Fitting a helical minibinder to an archaeal acetyltransferase

This site mixes nonpolar side chains, which favor burial, with polar side chains and backbone groups, which need hydrogen-bond partners when they lose water. A binder must cover the first kind without stranding the second. The target is the dihydrolipoyllysine-residue acetyltransferase component of an archaeal pyruvate dehydrogenase complex, and the minibinder has 88 residues.

Target sequence: MVRTVKISGVRKGIADRLAFSMRTSIPVTLMTTFQADNLFNAYRQMKSVAGDMAPSITSILVHICSQVLRKWDEFNAIIEGDEIKIMDEVNIAVAVDTPRGLFAPVIRNADRLKLAEIELALRSLTEKAVTGKITYGELSGHTFTITNLGSEGVTYFTPVINPPAISILGVGTIQKSGEGMIGHLSLVFDHRAVDGAPAARFLAEIRKAVESFTQPAF

Starting binder: RRRRRRRRSGASPSTQRRRRKLLRSMLKRFRDNGNFDDPDPDDREIFFALALALVNQFDDPEERARYRKKVEKAYDSGDFRDLLAELQ

Co-folded model of the target and the binder:
């Protein structure tokens, strides 16, 4: 007997959003590695000092991307109808997997927050998503999205663009490579809004910022 | 009409207690790593930044101001024992 599970509730919302994104955008994926030694060492030092309060790798990437997006405002954009809107605010959605489903809560004005503030915001939004207290307002208004599957062991993947934003950054695992550490990034962009060479340079700026990360102003 | 109360973030007393508990935990870890006697400069900067960010989320303005001053004083002096005593 075939077992049937209906696409309903939260799963239907996810399915409809993903179908809309793939139907309306022209996604192109760029993939790169980064030297992760500095990032990993900085993370370990913060963990040694702060334990459970230490900023996560995801929070560090939110911080880094928020600063790069200020310089590369063409990637801080949304598509609505026939318009590409380059946004003043840098609002970064972060994908969160919960027992209630997949959410992407939004850290508003991430470029104006210190790393510690980003971590605390992410913790608050994650708790709300897990406990069912997340609001629609906290799930909307993003200009960019970060999704991290590194803890699941994934290196590269092709995340679906989170509309109406024009790009999404996938963060892969950090793993040993020789005597050092290497990480993985996958940038998916909507070719309706930006071209490949600018997207490659944008990704390279993110890579450089991650590779040089040591101890930001908190 | 009711007098207007100071605007609050909506946090409960249990949320405020949790935030103080987190600060206490960070401070004890900082002590256990030897930083009360011979503070590592990088550890000191990391602790200060995270402690200040956490205190800035305290809902009670009086408590927020008091702990902010204590965190700043501890950072400036290098003596964290008064801050730890306050959190107990």
């Amino acid at each position: 007997m075939v077992r049937t599970v209906k696409i309903s509730g939260v799963r239907k919302g996810i399915a409809d959003r993903l179908a809309f994104s793939m139907r309306t955008s022209i996604p192109v994926t760029l993939m790169t590695t980064f030297q992760a030694d500095n990032l990993f060492n900085a993370y370990r030092q913060m963990k040694s000092v702060a334990g459970d309060m230490a900023p996560s790798i995801t929070s560090i990437l939110v911080h880094i991307c928020s600063q790069v997006l200020r310089k590369w405002d063409e990637f801080n954009a949304i598509i609505e109808g026939d318009e590409i809107k380059i946004m003043d605010e840098v609002n970064i959605a972060v994908a969160v997997d919960t027992p209630r489903g997949l959410f992407a809560p939004v850290i508003r004005n991430a470029d104006r927050l210190k790393l510690a503030e980003i971590e605390l915001a992410l913790r608050s939004l994650t708790e709300k998503a897990v406990t069912g207290k997340i609001t629609y307002g906290e799930l909307s208004g993003h200009t960019f999205t970060i999704t991290n599957l590194g803890s699941e062991g994934v290196t590269y993947f092709t995340p679906v663009i989170n509309p109406p934003a024009i790009s999404i950054l996938g963060v892969g695992t950090i793993q040993k490579s020789g005597e050092g550490m290497i990480g993985h990034l996958s940038l998916v962009f909507d070719h309706r809004a930006v071209d490949g060479a600018p997207a490659a340079r944008f990704l390279a700026e993110i890579r450089k910022a991650v590779e040089s990360f040591t101890q930001p102003a908190f | 009409r009711r007098r207007r109360r100071r605007r609050r973030s909506g946090a409960s007393p249990s949320t405020q207690r949790r935030r103080r508990k987190l600060l206490r935990s960070m401070l004890k870890r900082f002590r256990d790593n030897g930083n009360f006697d011979d503070p590592d400069p990088d550890d000191r900067e990391i602790f200060f930044a995270l402690a200040l960010a956490l205190v800035n989320q305290f809902d009670d303005p009086e408590e927020r101001a008091r702990y902010r001053k204590k965190v700043e004083k501890a950072y400036d002096s290098g003596d964290f024992r008064d801050l730890l005593a306050e959190l107990q």

Initially, binder helix 2 lies along target Ser48 to Met53 and reaches Glu127, while helix 3 meets a target surface that includes Met46, Val49, Pro55, Ala116, Leu120 and Phe218. Every structure, gain, loss and tie here is computed rather than measured. Each candidate is made from and compared with the reference, the best design so far.

1. Leu22Ala, Met26Arg and Glu45Met together score far below the starting design. In that design, binder Leu22 and Met26 on helix 2 both rest against target Met53, while Glu45 on helix 3 only grazes target Gln215 and Phe218. The candidate has no reliable bound structure. Loss of nonpolar cover for Met53 is a plausible cause, but the mutations cannot be separated.

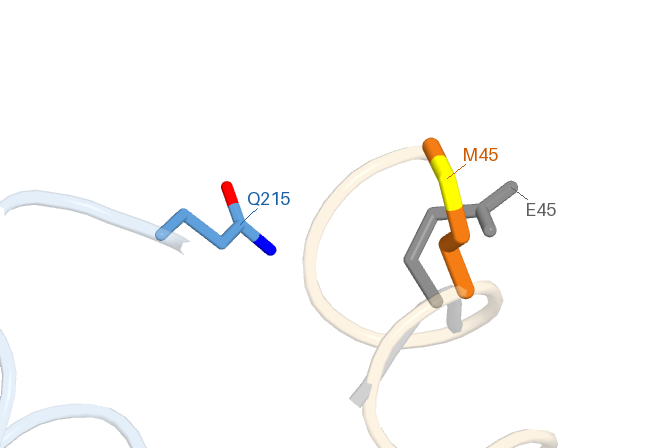
Glu45Met near target Gln215, with the candidate laid onto the reference pose, the old side chain in gray, the new in orange and the target residue in blue. Here and below, any dashes link polar atoms that lie close in one sampled model; the text counts only contacts that most of the models share.

2. With Glu45Lys and Leu54Ile, predicted affinity is about unchanged, and the reference stays. Binder Lys45 has no persistent partner. Farther along helix 3, Ile54 lies against target Met53 and Leu120, where leucine only brushed Leu120. The added contact brings no net benefit in this pairing.

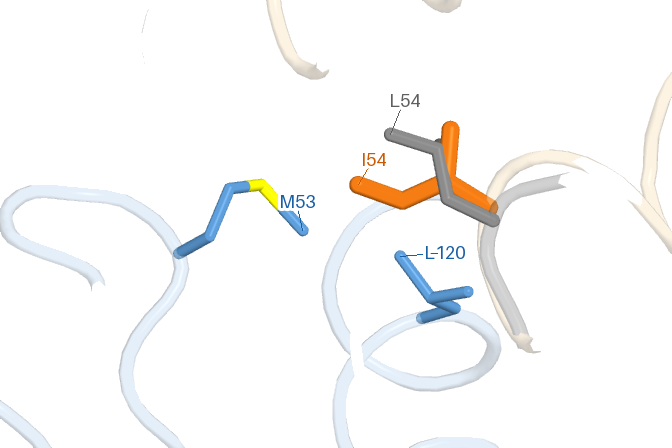
Leu54Ile with target Met53 and Leu120.

3. Arg29Asn ranks level with the reference and is not kept. On binder helix 2, arginine lies across target Val49, Ala50 and Gly51. The shorter asparagine instead hydrogen-bonds to the backbone of target Ser48 and Val49, and binder Phe30 gains contact with Val49. The two arrangements appear to be worth about the same.

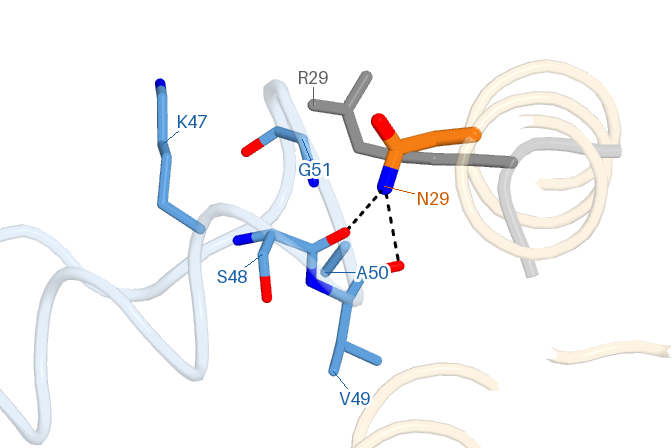
Arg29Asn beside the target stretch from Lys47 to Gly51.

4. Arg29Lys leaves the ranking essentially where it was, so the reference stands. Lysine retains the positive charge but leans on target Ser48 in place of Val49 to Gly51. With three side chains performing alike, binder position 29 seems tolerant of different polar residues.

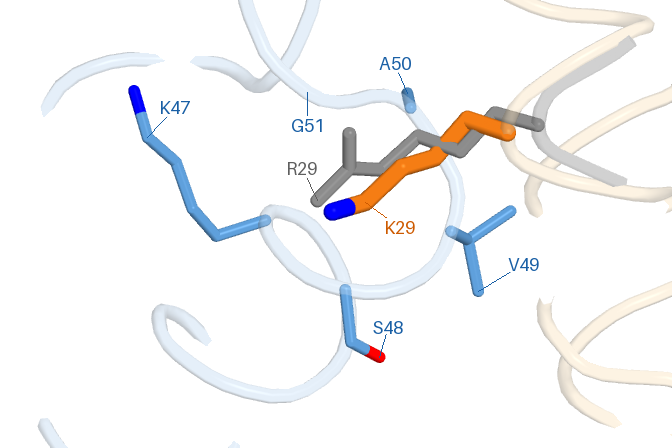
Arg29Lys with target Lys47, Ser48, Val49, Ala50 and Gly51.

5. Arg29Asn combined with Leu50Ile scores above the reference and replaces it. Binder Asn29 again bonds to the target backbone, and binder Phe30 and Phe47 gain contact with target Val49. On helix 3, Leu50 pressed on target Pro55 and Ala116, whereas Ile50 only skims these and target Ala50, Met53 and Phe218. Since Arg29Asn alone is neutral, isoleucine makes the difference, at least alongside Asn29. Its different branching may let neighboring residues settle better.

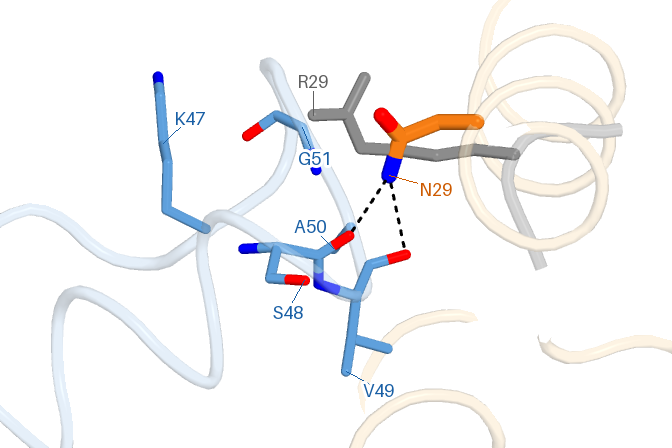
Arg29Asn shown against target residues Lys47 through Gly51.

6. Predicted affinity rises with Asp42Ser, which is carried forward. The aspartate on binder helix 3 makes only glancing contact with target Gln45 and Gln215, while serine forms a hydrogen bond to that Gln45. A small, neutral hydroxyl probably suits this spot because it can pair with the amide without the cost of partly desolvating a charge.

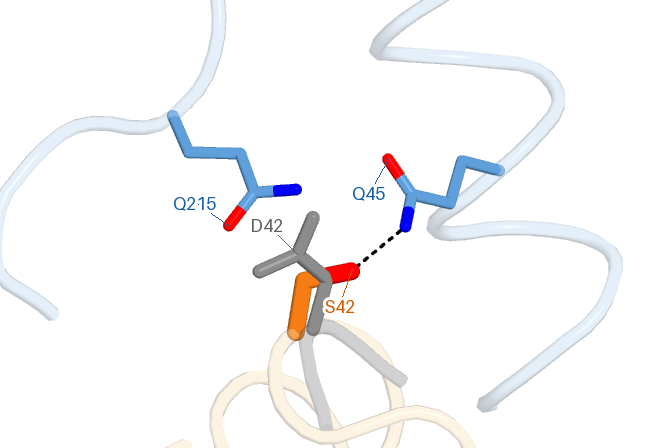
Asp42Ser with target Gln45 and Gln215.

7. The Leu22Gln candidate is predicted to bind more tightly and becomes the reference. Both side chains sit against target Met53, so the contacts do not explain the gain. One possibility is that glutamine's methylene groups cover the methionine while its amide tolerates nearby water better than leucine does.

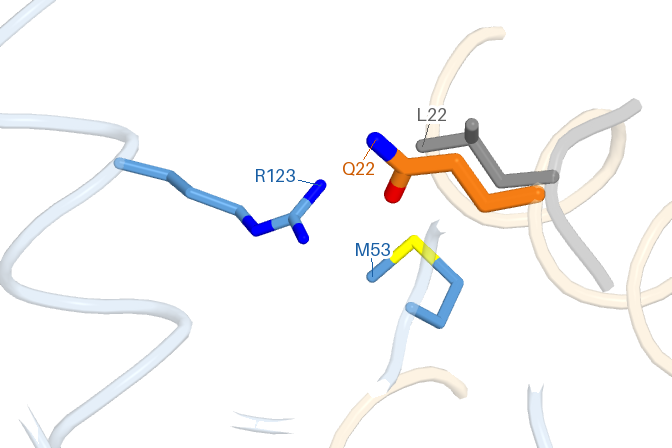
Leu22Gln with target Met53 and Arg123.

8. Ala49Arg with Ile50Leu ranks worse, and both are dropped. Binder residue 49 touches target Phe218 as either alanine or arginine, and Leu50 recovers its firmer contact with target Pro55 and Ala116. The loss could come from placing a bulky charge at a nonpolar patch, from undoing the isoleucine of candidate 5, or from both.

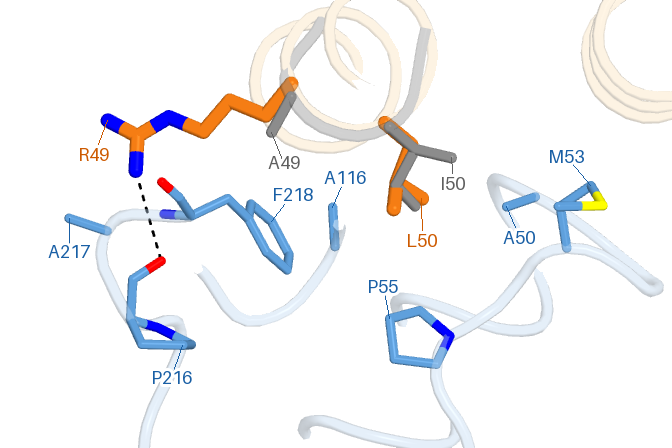
Ile50Leu and Ala49Arg among target residues including Pro55, Ala116 and Phe218.

9. The calculation strongly disfavors Phe30Met, Asn33Tyr and Ile46Leu as a set. In the reference, binder Phe30 covers target Val49, binder Asn33 bonds to the backbone of target Ser48, and binder Ile46 nestles among target Gln45, Met46, Val49, Gln215 and Phe218. The candidate cannot be placed with confidence. Disturbing several contacts around one target helix may be too much, though no single mutation can be blamed.

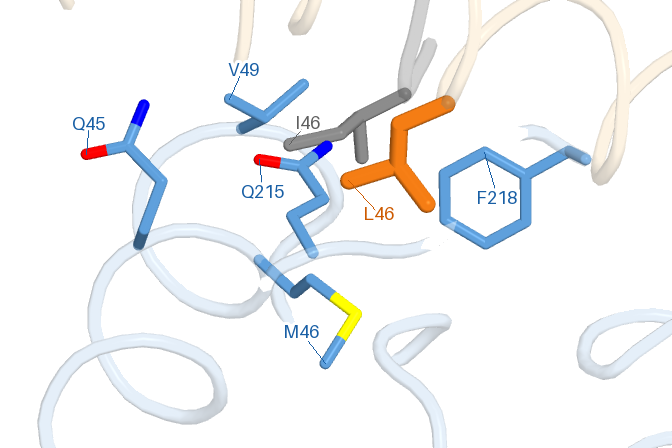
Ile46Leu with target Gln45, Met46, Val49, Gln215 and Phe218.

10. Glu45Gln plus Ala53Leu makes predicted affinity fall sharply. Binder Gln45 holds no lasting contact. Leu53 reaches beyond alanine's partner, target Ala116, to Glu117 and Leu120, but binder Phe47 loses target Val49 and binder Gln57 loses target Leu120. This pattern suggests that the larger side chain props helix 3 away from the surface, gaining local contact at the expense of the wider fit.

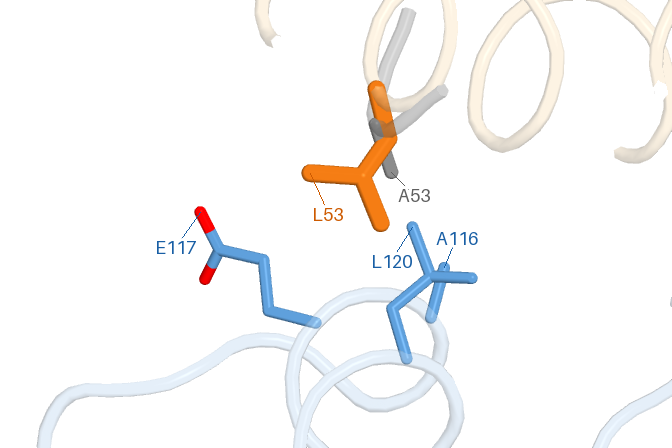
Ala53Leu with target Ala116, Glu117 and Leu120.

11. Glu45Ala and Leu54Gly rank far worse than the reference, and no dependable complex emerges. Binder Glu45 is peripheral in the reference, but Leu54 now rests on target Leu120. Glycine removes that nonpolar side chain and tends to destabilize helices, making it the likelier cause, although it is not tested alone.

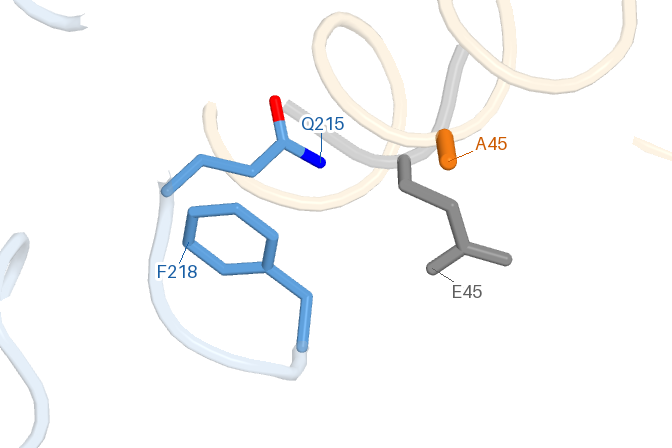
Glu45Ala, laid onto the reference pose, with target Gln215 and Phe218.

12. A candidate carrying Met26Gln, Ala49Tyr and Gln57Leu is predicted to bind much more weakly. Each mutation alters an existing contact: binder Met26 with target Ala50 and Met53, binder Ala49 with target Phe218, and binder Gln57 with target Leu120. The new placement is uncertain, so crowding by tyrosine and lost nonpolar character at position 26 remain conjectures.

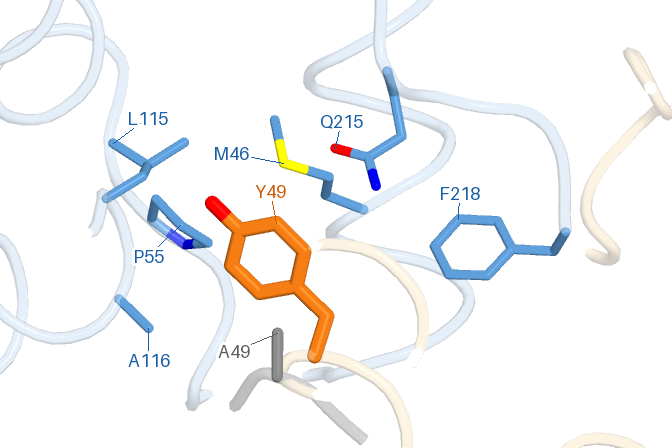
Ala49Tyr among target residues including Met46, Pro55, Ala116 and Phe218.

13. Asn33His, Ala49Ile and Ile50His score far below the reference, without a trustworthy binding geometry. They replace the amide that bonds to target Ser48, enlarge the alanine beside target Phe218, and introduce a polar ring where isoleucine skims a nonpolar patch. Any of these could contribute.

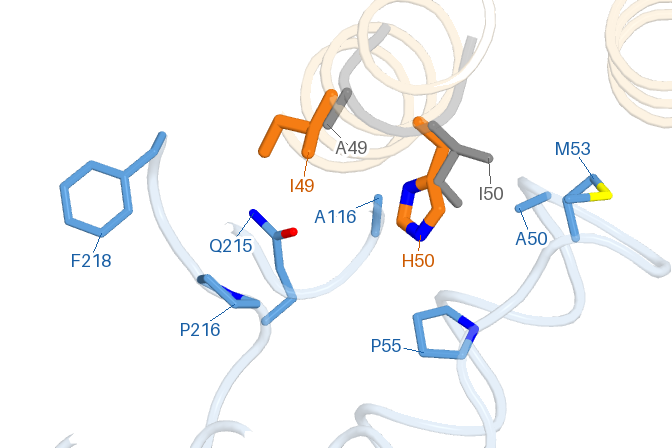
Ile50His and Ala49Ile with target residues including Met53, Pro55, Ala116 and Phe218.

14. Arg19Trp with Ile50Leu is heavily disfavored by the calculation. Binder residue 19, on helix 2, only brushes target Leu120 before and after, while Leu50 again presses on target Pro55 and Ala116. These contacts do not account for so large a loss. Both returns to leucine fare poorly, consistent with a preference for isoleucine, but each carries another mutation.

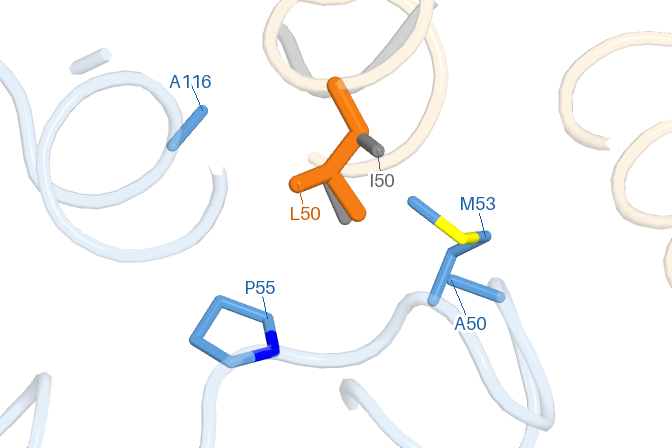
Ile50Leu with target Ala50, Met53, Pro55 and Ala116.

15. Arg7Glu, Ser42Val and Glu45Arg roughly tie with the reference and are not adopted. Binder residue 7, on helix 1, has no stable target contact in either form. Val42 gives up the hydrogen bond to target Gln45 and meets target Gln215, while binder Arg45 settles against target Phe218. New packing may offset the lost bond.

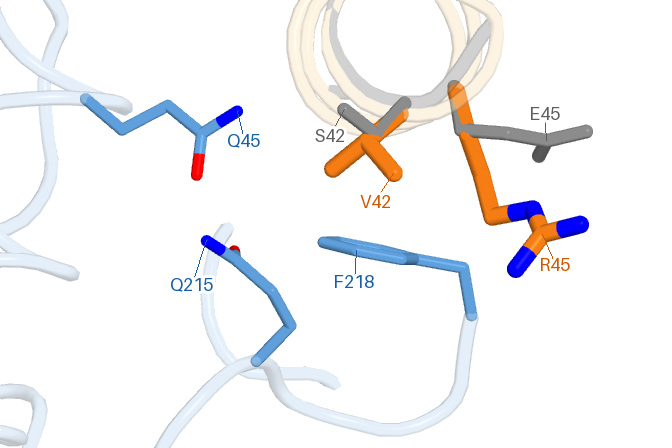
Ser42Val and Glu45Arg with target Gln45, Gln215 and Phe218.

16. Asp43Asn, Glu45Gln and Tyr75Val rank better, and all three enter the reference. Binder Asn43, like the aspartate, bonds to target Gln45 and touches target Val49. Binder Gln45 grazes target Phe218, and position 75 on helix 4 has no steady partner on the target. Binder Met26 loses target Met53, and binder Phe47 loses target Val49, so the contacts offer no clear explanation. Removing two negative charges near the interface may ease burial, but no mutation is isolated.

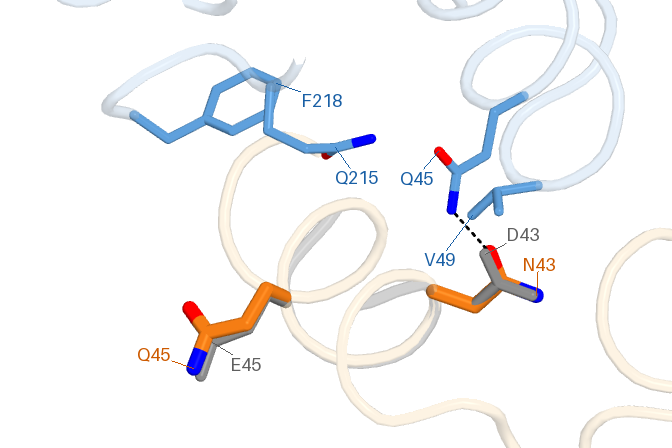
Asp43Asn and Glu45Gln with target Gln45, Val49, Gln215 and Phe218.

17. Predicted affinity holds steady with Gln22Asn and Asn33Lys, and the reference is retained. Binder Asn22 still meets target Met53, but Lys33 trades the backbone hydrogen bond at target Ser48 for a faint touch. Binder Met26 and Leu54 gain contact with target Met53, and binder Ile50 with target Ala50, which perhaps compensates.

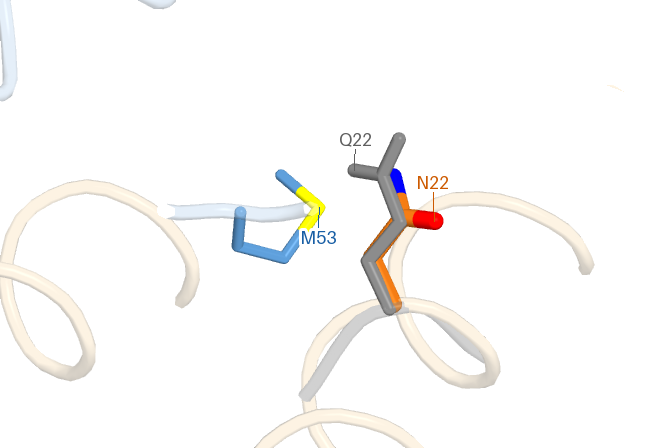
Gln22Asn with target Met53.

18. Met26Ala together with Leu54Ile scores far below the reference and yields no convincing bound arrangement. In the reference, binder Met26 rests on target Ala50 and binder Leu54 on target Leu120. Ile54 is tolerated in candidate 2, so suspicion falls on shortening the methionine, although that earlier background differs.

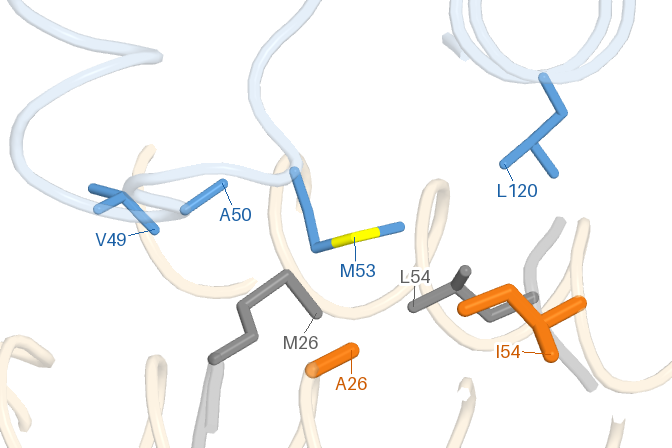
Leu54Ile and Met26Ala with target Val49, Ala50, Met53 and Leu120.

The best design overall is candidate 16, which ranks far better than the start and has a confidently predicted interface. It carries Leu22Gln, Arg29Asn, Asp42Ser, Asp43Asn, Glu45Gln, Leu50Ile and Tyr75Val.

Final binder: RRRRRRRRSGASPSTQRRRRKQLRSMLKNFRDNGNFDDPDPSNRQIFFAIALALVNQFDDPEERARYRKKVEKAVDSGDFRDLLAELQ

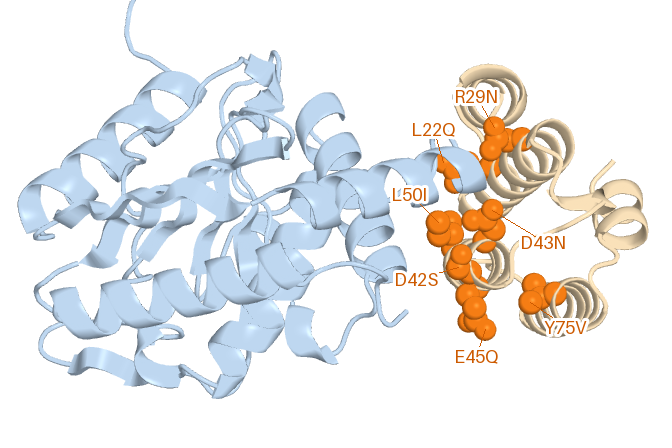
The whole final complex, with the target in pale blue, the binder in pale orange and side chains that differ from the start as orange spheres.

The predictions favor a binder with nonpolar contacts bordered by neutral polar groups. On helix 2, Gln22 is preferred to leucine against target Met53, while Met26 and Phe30 cover target Ala50 and Val49. The amides of binder Asn29 and Asn33 reach the backbone around target Ser48, though both positions show some tolerance, and binder Arg18 keeps a salt bridge to target Glu127 that no candidate probes.

On helix 3, the predictions favor small hydrogen-bonding groups, Ser42 and Asn43, facing target Gln45, with binder Ile46 seated among target Met46, Val49 and Phe218. Isoleucine is preferred at binder position 50 despite its light contact. Binder Ala49 and Ala53 stay small against target Phe218 and Ala116, and binder Leu54 and Gln57 cover target Leu120.

The calculations argue against enlarging binder positions 49 or 53, replacing Met26, putting glycine at 54, or changing 30, 33 and 46 together. All these cautions come from combined mutations, so each is an inference. At this site, predicted affinity appears to follow the fit of both helices more closely than the contact made by any one side chain.